Engineer: This site mixes greasy side chains with acidic groups and exposed loop backbone, so a partner has to cover the first without stranding the others. The target is a bacterial dinitrogenase iron-molybdenum cofactor biosynthesis domain-containing protein, and the design is a 63-residue minibinder.

Target: MRIAIPTDNPGGMQALRSGHFGQCDIFTIIELDDNKQIKTIELVPTPEHVSGGCLVPVNILHDAKVQAIVVGGMGARPLQGFNQVGIDVYWADRNTITDVATVVEHFVAGNLPVMRADQVCGGDGHDHH

Starting binder: SYEERKKIVRKILQAIQQYLLRRIKRNVGGNPERQRRQEQIVNLILSRIYRRLLRRVRRALAQ

Predicted starting complex, target first:
């Protein structure tokens, strides 16, 4: 299973998460095997000049065969874009889960909720930031 | 505390990572596929070291 985490440069397991998936320096892509062990770590830089807006990350991660992305927040339009290409969007509080290694720990433990298009505005009124 | 020690470990490994990634780019930057492979190896090794060091920190604080 290939999971993308938006991160600050240079990425990697110890990297801090970026504040926004569409403005991150680099995607850290973690591949987990069937035993939930880390098989590979791939770093995919984001282009500086993009004309496609918030859907450029969708295409980048789809081409990288990513199956899930973990974010601190996302609007409805990019959420729909990820879902249309078969990428699930997971939410993780960036204030308490700050680095890639901690994201992976929570992801394999099943502690991260999946975001759905009908749930973007339907939370208890306490959005992530 | 754990978070303070974790921050120190993270900063040290990030410095090592940045050094190694710069050397890889200098040595094989003209071959993108070889550069990608070497970066993946470095990042996998550093991830194992990071997780091992964090386990040691947790054990030390639990004692």
């Amino acid at each position: 299973m290939r999971i993308a985490i938006p991160t600050d440069n240079p990425g990697g397991m110890q990297a801090l998460r970026s504040g926004h998936f569409g403005q991150c320096d680099i995607f850290t892509i973690i591949e987990l095997d069937d035993n939930k062990q880390i098989k590979t770590i791939e770093l995919v830089p984001t282009p500086e000049h993009v004309s496609g807006g918030c859907l450029v990350p969708v295409n980048i991660l789809h081409d990288a065969k990513v199956q899930a992305i973990v974010v601190g927040g996302m609007g409805a339009r990019p959420l729909q874009g990820f879902n249309q290409v078969g990428i699930d969007v997971y939410w993780a509080d960036r204030n308490t889960i700050t680095d890639v290694a901690t994201v992976v720990e929570h992801f394999v433990a099943g502690n991260l909720p999946v975001m759905r298009a009908d749930q973007v505005c339907g939370g208890d009124g306490h959005d992530h930031h | 505390s754990y978070e303070e020690r974790k921050k120190i470990v993270r900063k040290i490994l990030q410095a090592i990572q940045q050094y190694l990634l710069r050397r890889i780019k200098r040595n094989v930057g003209g071959n993108p596929e070889r550069q990608r492979r070497q970066e993946q190896i470095v990042n996998l090794i550093l991830s194992r070291i990071y997780r091992r060091l964090l386990r040691r920190v947790r054990r030390a604080l639990a004692q």

Analyst: Every structure and outcome here is a model's prediction, with no laboratory measurement behind it. The binder's first helix lies mainly along the target loop from P10 to L16. Its second runs from the target strand around I41, past M13, to the helix bearing A101 and E105.

Engineer: The first step is Q40N. Binder Q40, on the second helix, only grazes target I41 and E42. What does a shorter amide do?

Analyst: Predicted affinity holds about level. N40 grazes the same residues, while binder R51 loses contact with target I38. The starting design remains the current lead.

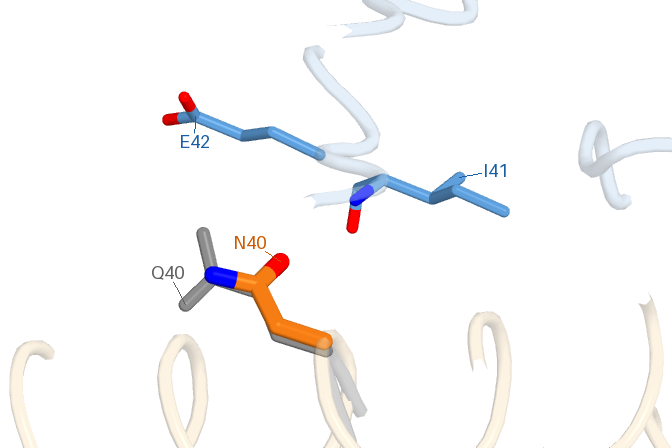
Q40N beside target I41 and E42, with the old side chain gray, the new one orange and target residues blue. Dashes in these pictures mark polar contacts in a single prediction; the discussion ignores those that don't recur across predictions.

Engineer: On the same helix, L44 lightly brushes target I38, K39 and I41. What about L44G?

Analyst: Predicted affinity falls sharply, and the binder has no reliable placement. Glycine may destabilize the helix as well as removing nonpolar cover from the strand.

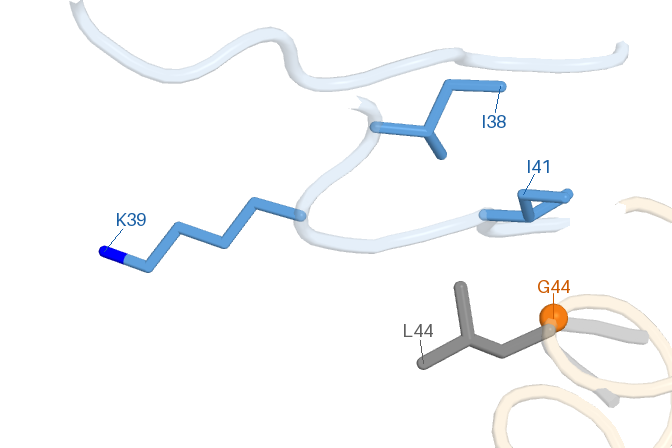
L44G overlaid on the earlier pose, near target I38, K39 and I41.

Engineer: Farther along, binder R51 rests against target M13 and I38. How does R51Y fare?

Analyst: There is little change in predicted affinity, so the edit is dropped. Tyrosine keeps those contacts and also reaches target A101 and E105. The contacts don't explain why the wider footprint brings no gain.

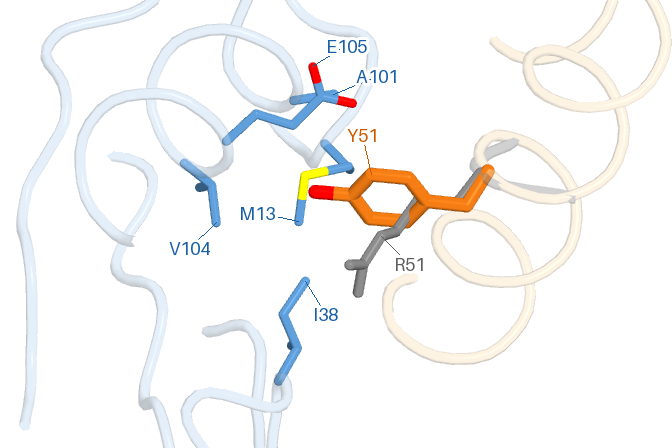
R51Y with target M13, I38, A101 and E105.

Engineer: Q17, on the binder's first helix, lies against target P10 and hydrogen-bonds to target Q14 and the G11 backbone. What happens with Q17V?

Analyst: A large fall in predicted affinity follows, with no dependable pose. Valine's side chain cannot make those hydrogen bonds, which probably matters.

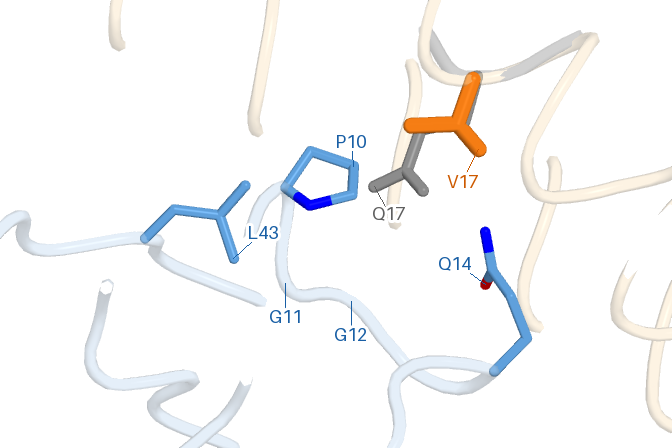
Q17V overlaid on the earlier pose, near target P10, G11 and Q14.

Engineer: Binder S47, in the second helix, touches target M13. And S47E?

Analyst: Predicted affinity falls steeply, and the arrangement of the complex becomes uncertain. A longer, charged side chain likely fits poorly against methionine.

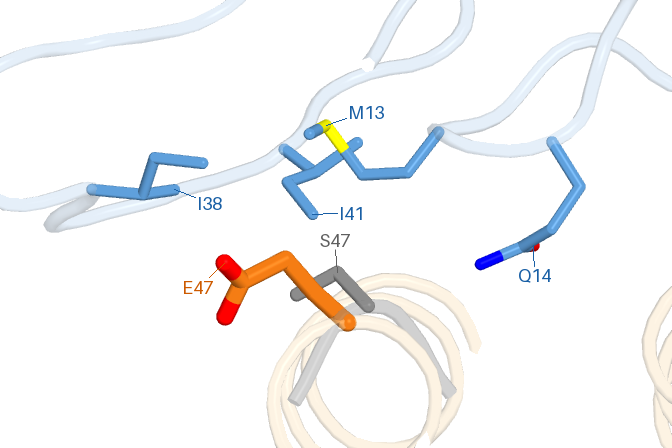
S47E among target M13, Q14, I38 and I41.

Engineer: Q17K puts an amine in place of the binder amide that meets target P10, G11 and Q14. What follows?

Analyst: Predicted affinity falls a long way, and no convincing pose emerges. Lysine can donate hydrogen bonds, but its reach and charge presumably don't suit this loop.

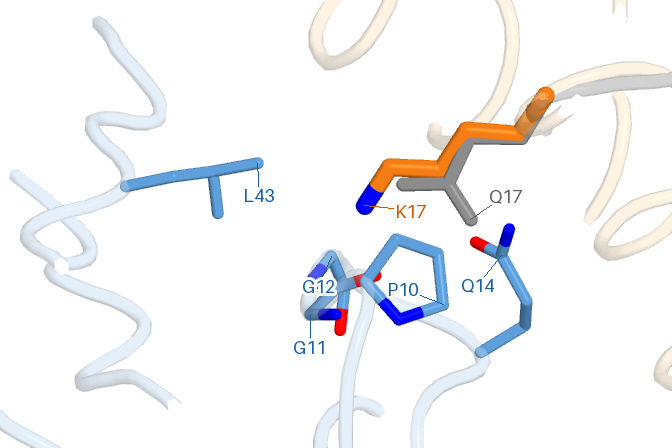
Q17K overlaid on the earlier pose, beside target P10, G11 and Q14.

Engineer: Y50, on the binder's second helix, nestles against target M13, Q14 and A101 and hydrogen-bonds to D99. What does Y50I do?

Analyst: It brings a heavy fall in predicted affinity, leaving the binder's position unresolved. Isoleucine is nonpolar, but it lacks the hydroxyl and probably cannot span the surface the ring covers.

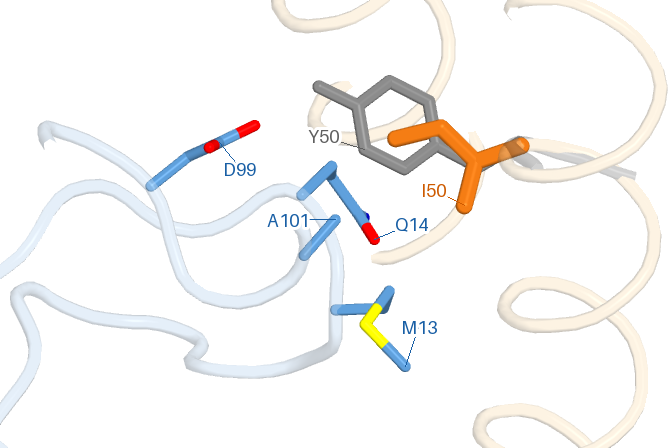
Y50I overlaid on the earlier pose, near target M13, Q14, D99 and A101.

Engineer: And Q17I, at the binder glutamine that contacts target P10, G11 and Q14?

Analyst: Predicted affinity falls far below the current lead's, with no trustworthy placement. As with valine, a branched hydrocarbon seems unable to stand in for the amide's hydrogen bonds.

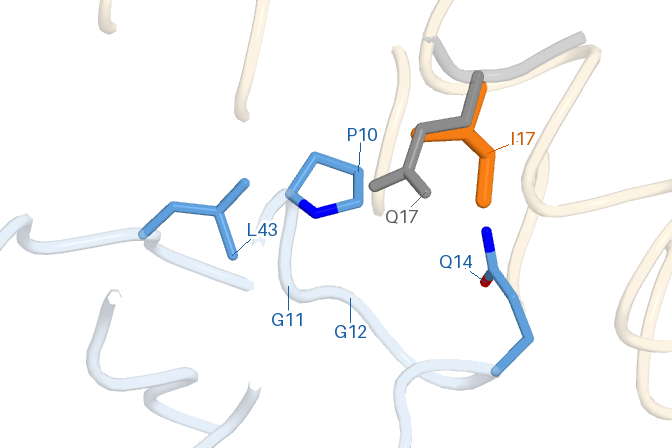
Q17I overlaid on the earlier pose, facing target P10, G11 and Q14.

Engineer: Binder N43, on the second helix, leans on target I41. What comes of N43A?

Analyst: Predicted affinity rises, and this becomes the current lead. A43 still meets target I41, binder Q40 now settles against target I41 and E42, and binder L13 reaches target Q14. A small, helix-favoring methyl plausibly suits the isoleucine better than a polar amide and lets the binder sit closer.

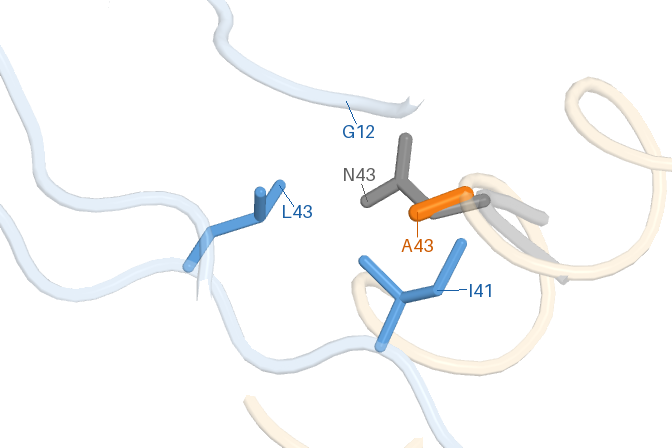
N43A with target G12, I41 and L43.

Engineer: With A43 carried forward, the next step is R58N. Binder R58, late in the second helix, forms a salt bridge with target E105.

Analyst: Predicted affinity falls substantially. N58 makes no lasting contact with the target, presumably because it is uncharged and too short to reach the glutamate.

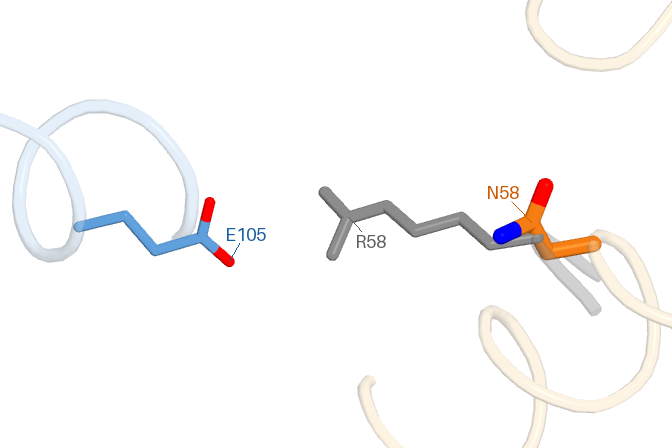
R58N with target E105.

Engineer: Y50A removes the binder ring that meets target M13, Q14 and A101, along with its bond to D99. What is the result?

Analyst: The fall in predicted affinity is large, and the model finds no secure pose. A methyl likely leaves most of that patch uncovered.

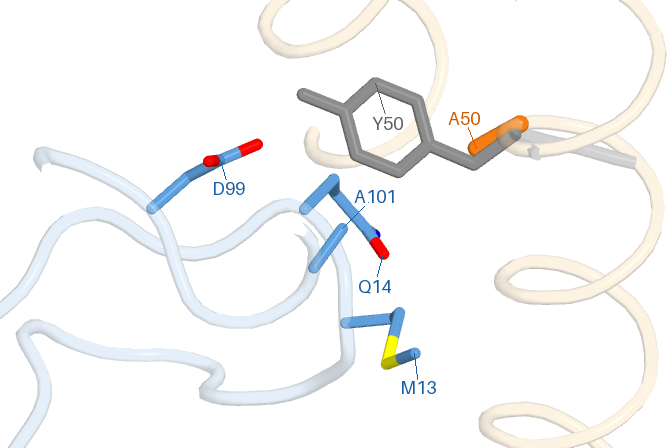
Y50A overlaid on the earlier pose, beside target M13, Q14, D99 and A101.

Engineer: Y50S gives up the same ring but offers a hydroxyl, the group tyrosine presents to target D99. How does it compare?

Analyst: Against the current lead, predicted affinity falls sharply. S50 hydrogen-bonds to target Q14 instead. Binder K6 loses its salt bridge to target D99, binder Q14 leaves target P10, and binder Q17 loses its bond to target Q14. New contacts, from binder L21 to target P10 and binder Q40 to the target L43 backbone, don't compensate. The interface appears to shift without the ring.

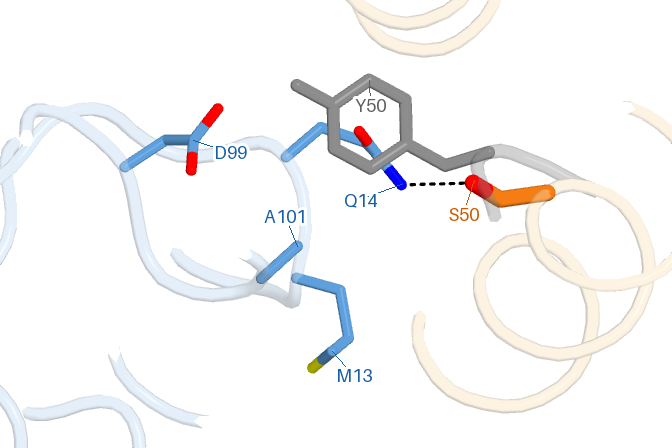
Y50S with target M13, Q14, D99 and A101.

Engineer: Binder K6, early in the first helix, pairs with the charge of target D99 and hydrogen-bonds to T102. What about K6E?

Analyst: Predicted affinity falls severely, and no clear docking remains. The reversal probably turns attraction to target D99 into repulsion.

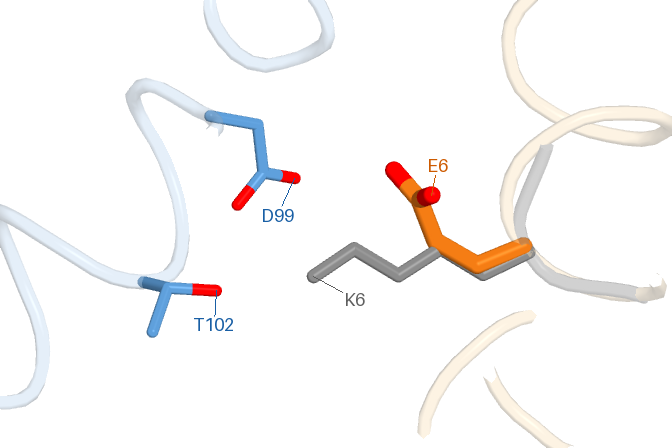
K6E overlaid on the earlier pose, near target D99 and T102.

Engineer: L46, on the binder's second helix, only skims target Q14. What does L46Y give?

Analyst: A steep fall in predicted affinity, without a reliable pose. So faint a contact doesn't explain it, though the ring might crowd the interface or the binder's own helices.

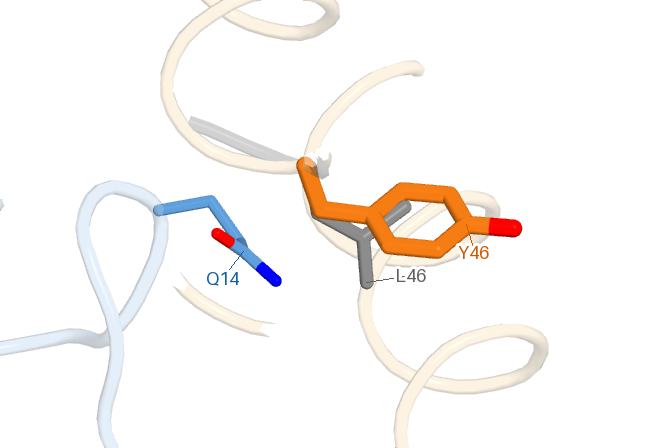
L46Y overlaid on the earlier pose, near target Q14.

Engineer: In the current lead, binder L44 sits against target I41. How does L44E do?

Analyst: Predicted affinity falls by a wide margin, and the placement is uncertain. Together with glycine's result, this suggests that the position needs nonpolar bulk.

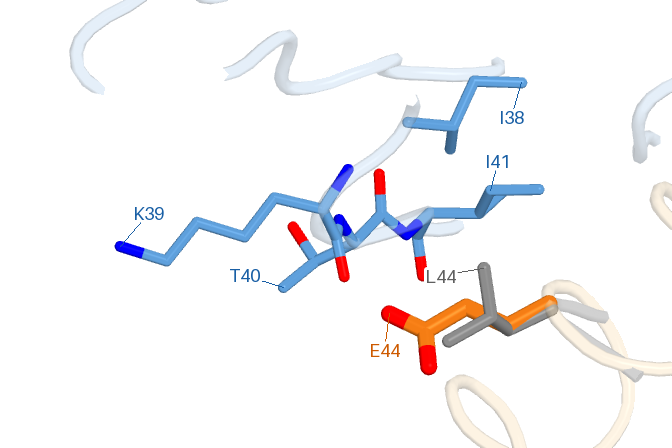
L44E overlaid on the earlier pose, along target I38, K39, T40 and I41.

Engineer: Q17M puts an unbranched chain of similar size where the binder's glutamine engages target P10, G11 and Q14. What happens?

Analyst: Predicted affinity falls greatly, with no settled pose. Valine, lysine, isoleucine and methionine all lack the amide, so its hydrogen-bonding pattern is the likeliest requirement.

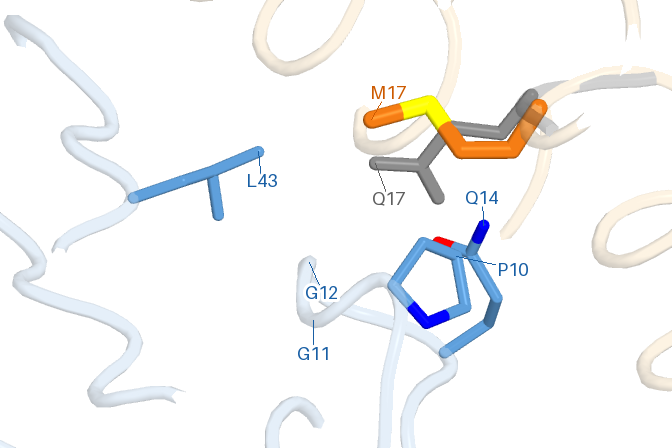
Q17M overlaid on the earlier pose, next to target P10, G11 and Q14.

Engineer: Now Q40N comes in the A43 background, where binder Q40 rests on target I41 and E42. What does it do here?

Analyst: Predicted affinity rises, so N40 joins A43 in the current lead. It keeps those contacts and hydrogen-bonds to the backbone of target L43. Binder A43 also meets target L43, and binder L44 reaches target T40. The same edit is neutral in the starting design, so alanine may let the helix come near enough for the shorter amide to find the backbone.

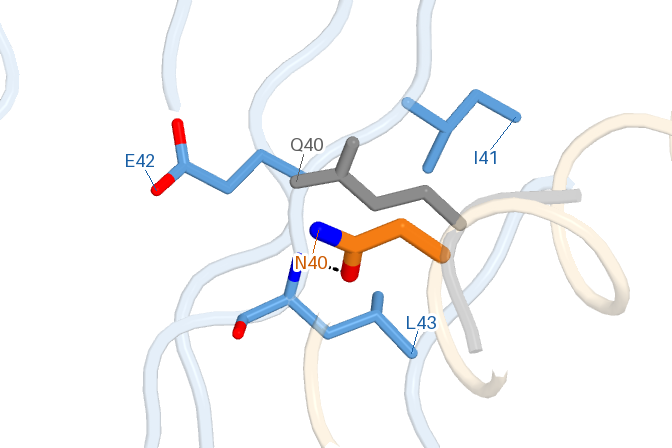
Q40N with target I41, E42 and L43.

Engineer: Binder R10, on the first helix, lies across target Q14 and L16 and hydrogen-bonds to the backbone of that Q14. What about R10K?

Analyst: Predicted affinity falls markedly. K10 still touches target Q14 and forms a salt bridge with D99, but the backbone bond and the L16 contact disappear. Arginine's broad guanidinium group seems to supply something that charge alone cannot.

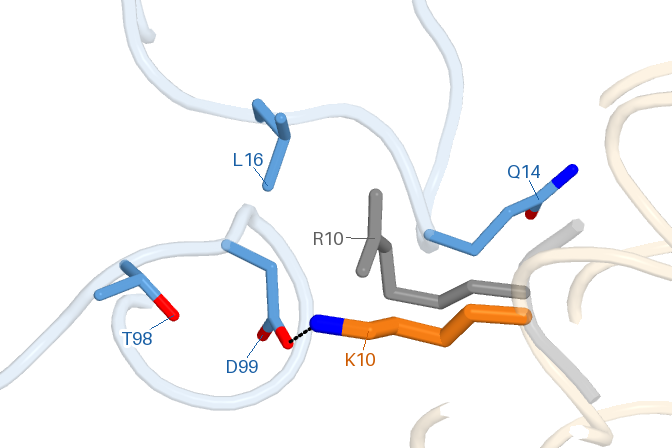
R10K with target Q14, L16, T98 and D99.

Engineer: Which design is best overall?

Analyst: The one carrying N43A and Q40N. Its predicted affinity is far above the starting design's, and its interface is modelled with confidence.

Final binder: SYEERKKIVRKILQAIQQYLLRRIKRNVGGNPERQRRQENIVALILSRIYRRLLRRVRRALAQ

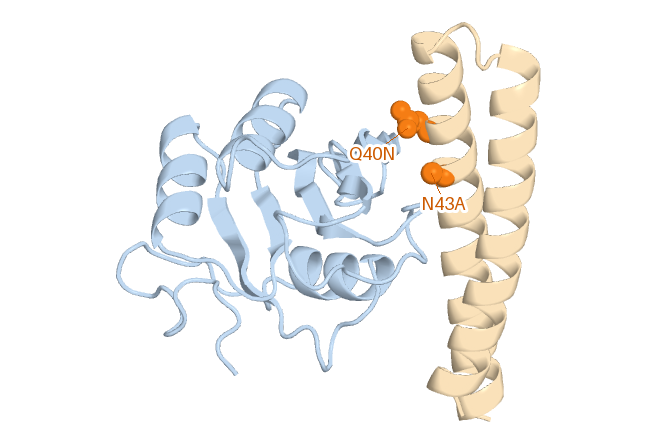
The final complex, with the target pale blue, the binder pale orange and the side chains from Q40N and N43A as orange spheres.

Engineer: So what does this target want from a binder?

Analyst: At the target loop, the predictions favor specific polar groups: glutamine at binder position 17 for target G11 and Q14, and arginine at 10 for the target Q14 backbone. They favor tyrosine at 50, covering target M13 and A101 while bonding to D99, and positive side chains at 6 and 58, facing target D99 and E105. Along the target strand, they prefer alanine at binder position 43, asparagine at 40 in its company, and leucine at 44. Binder position 51 accepts either arginine or tyrosine.

They disfavor glutamate at binder positions 6, 44 and 47, glycine at 44, tyrosine at 46, smaller side chains at 50 and a short neutral amide at 58. Even similar-looking replacements, lysine at 10 or methionine at 17, are predicted to cost a great deal of affinity.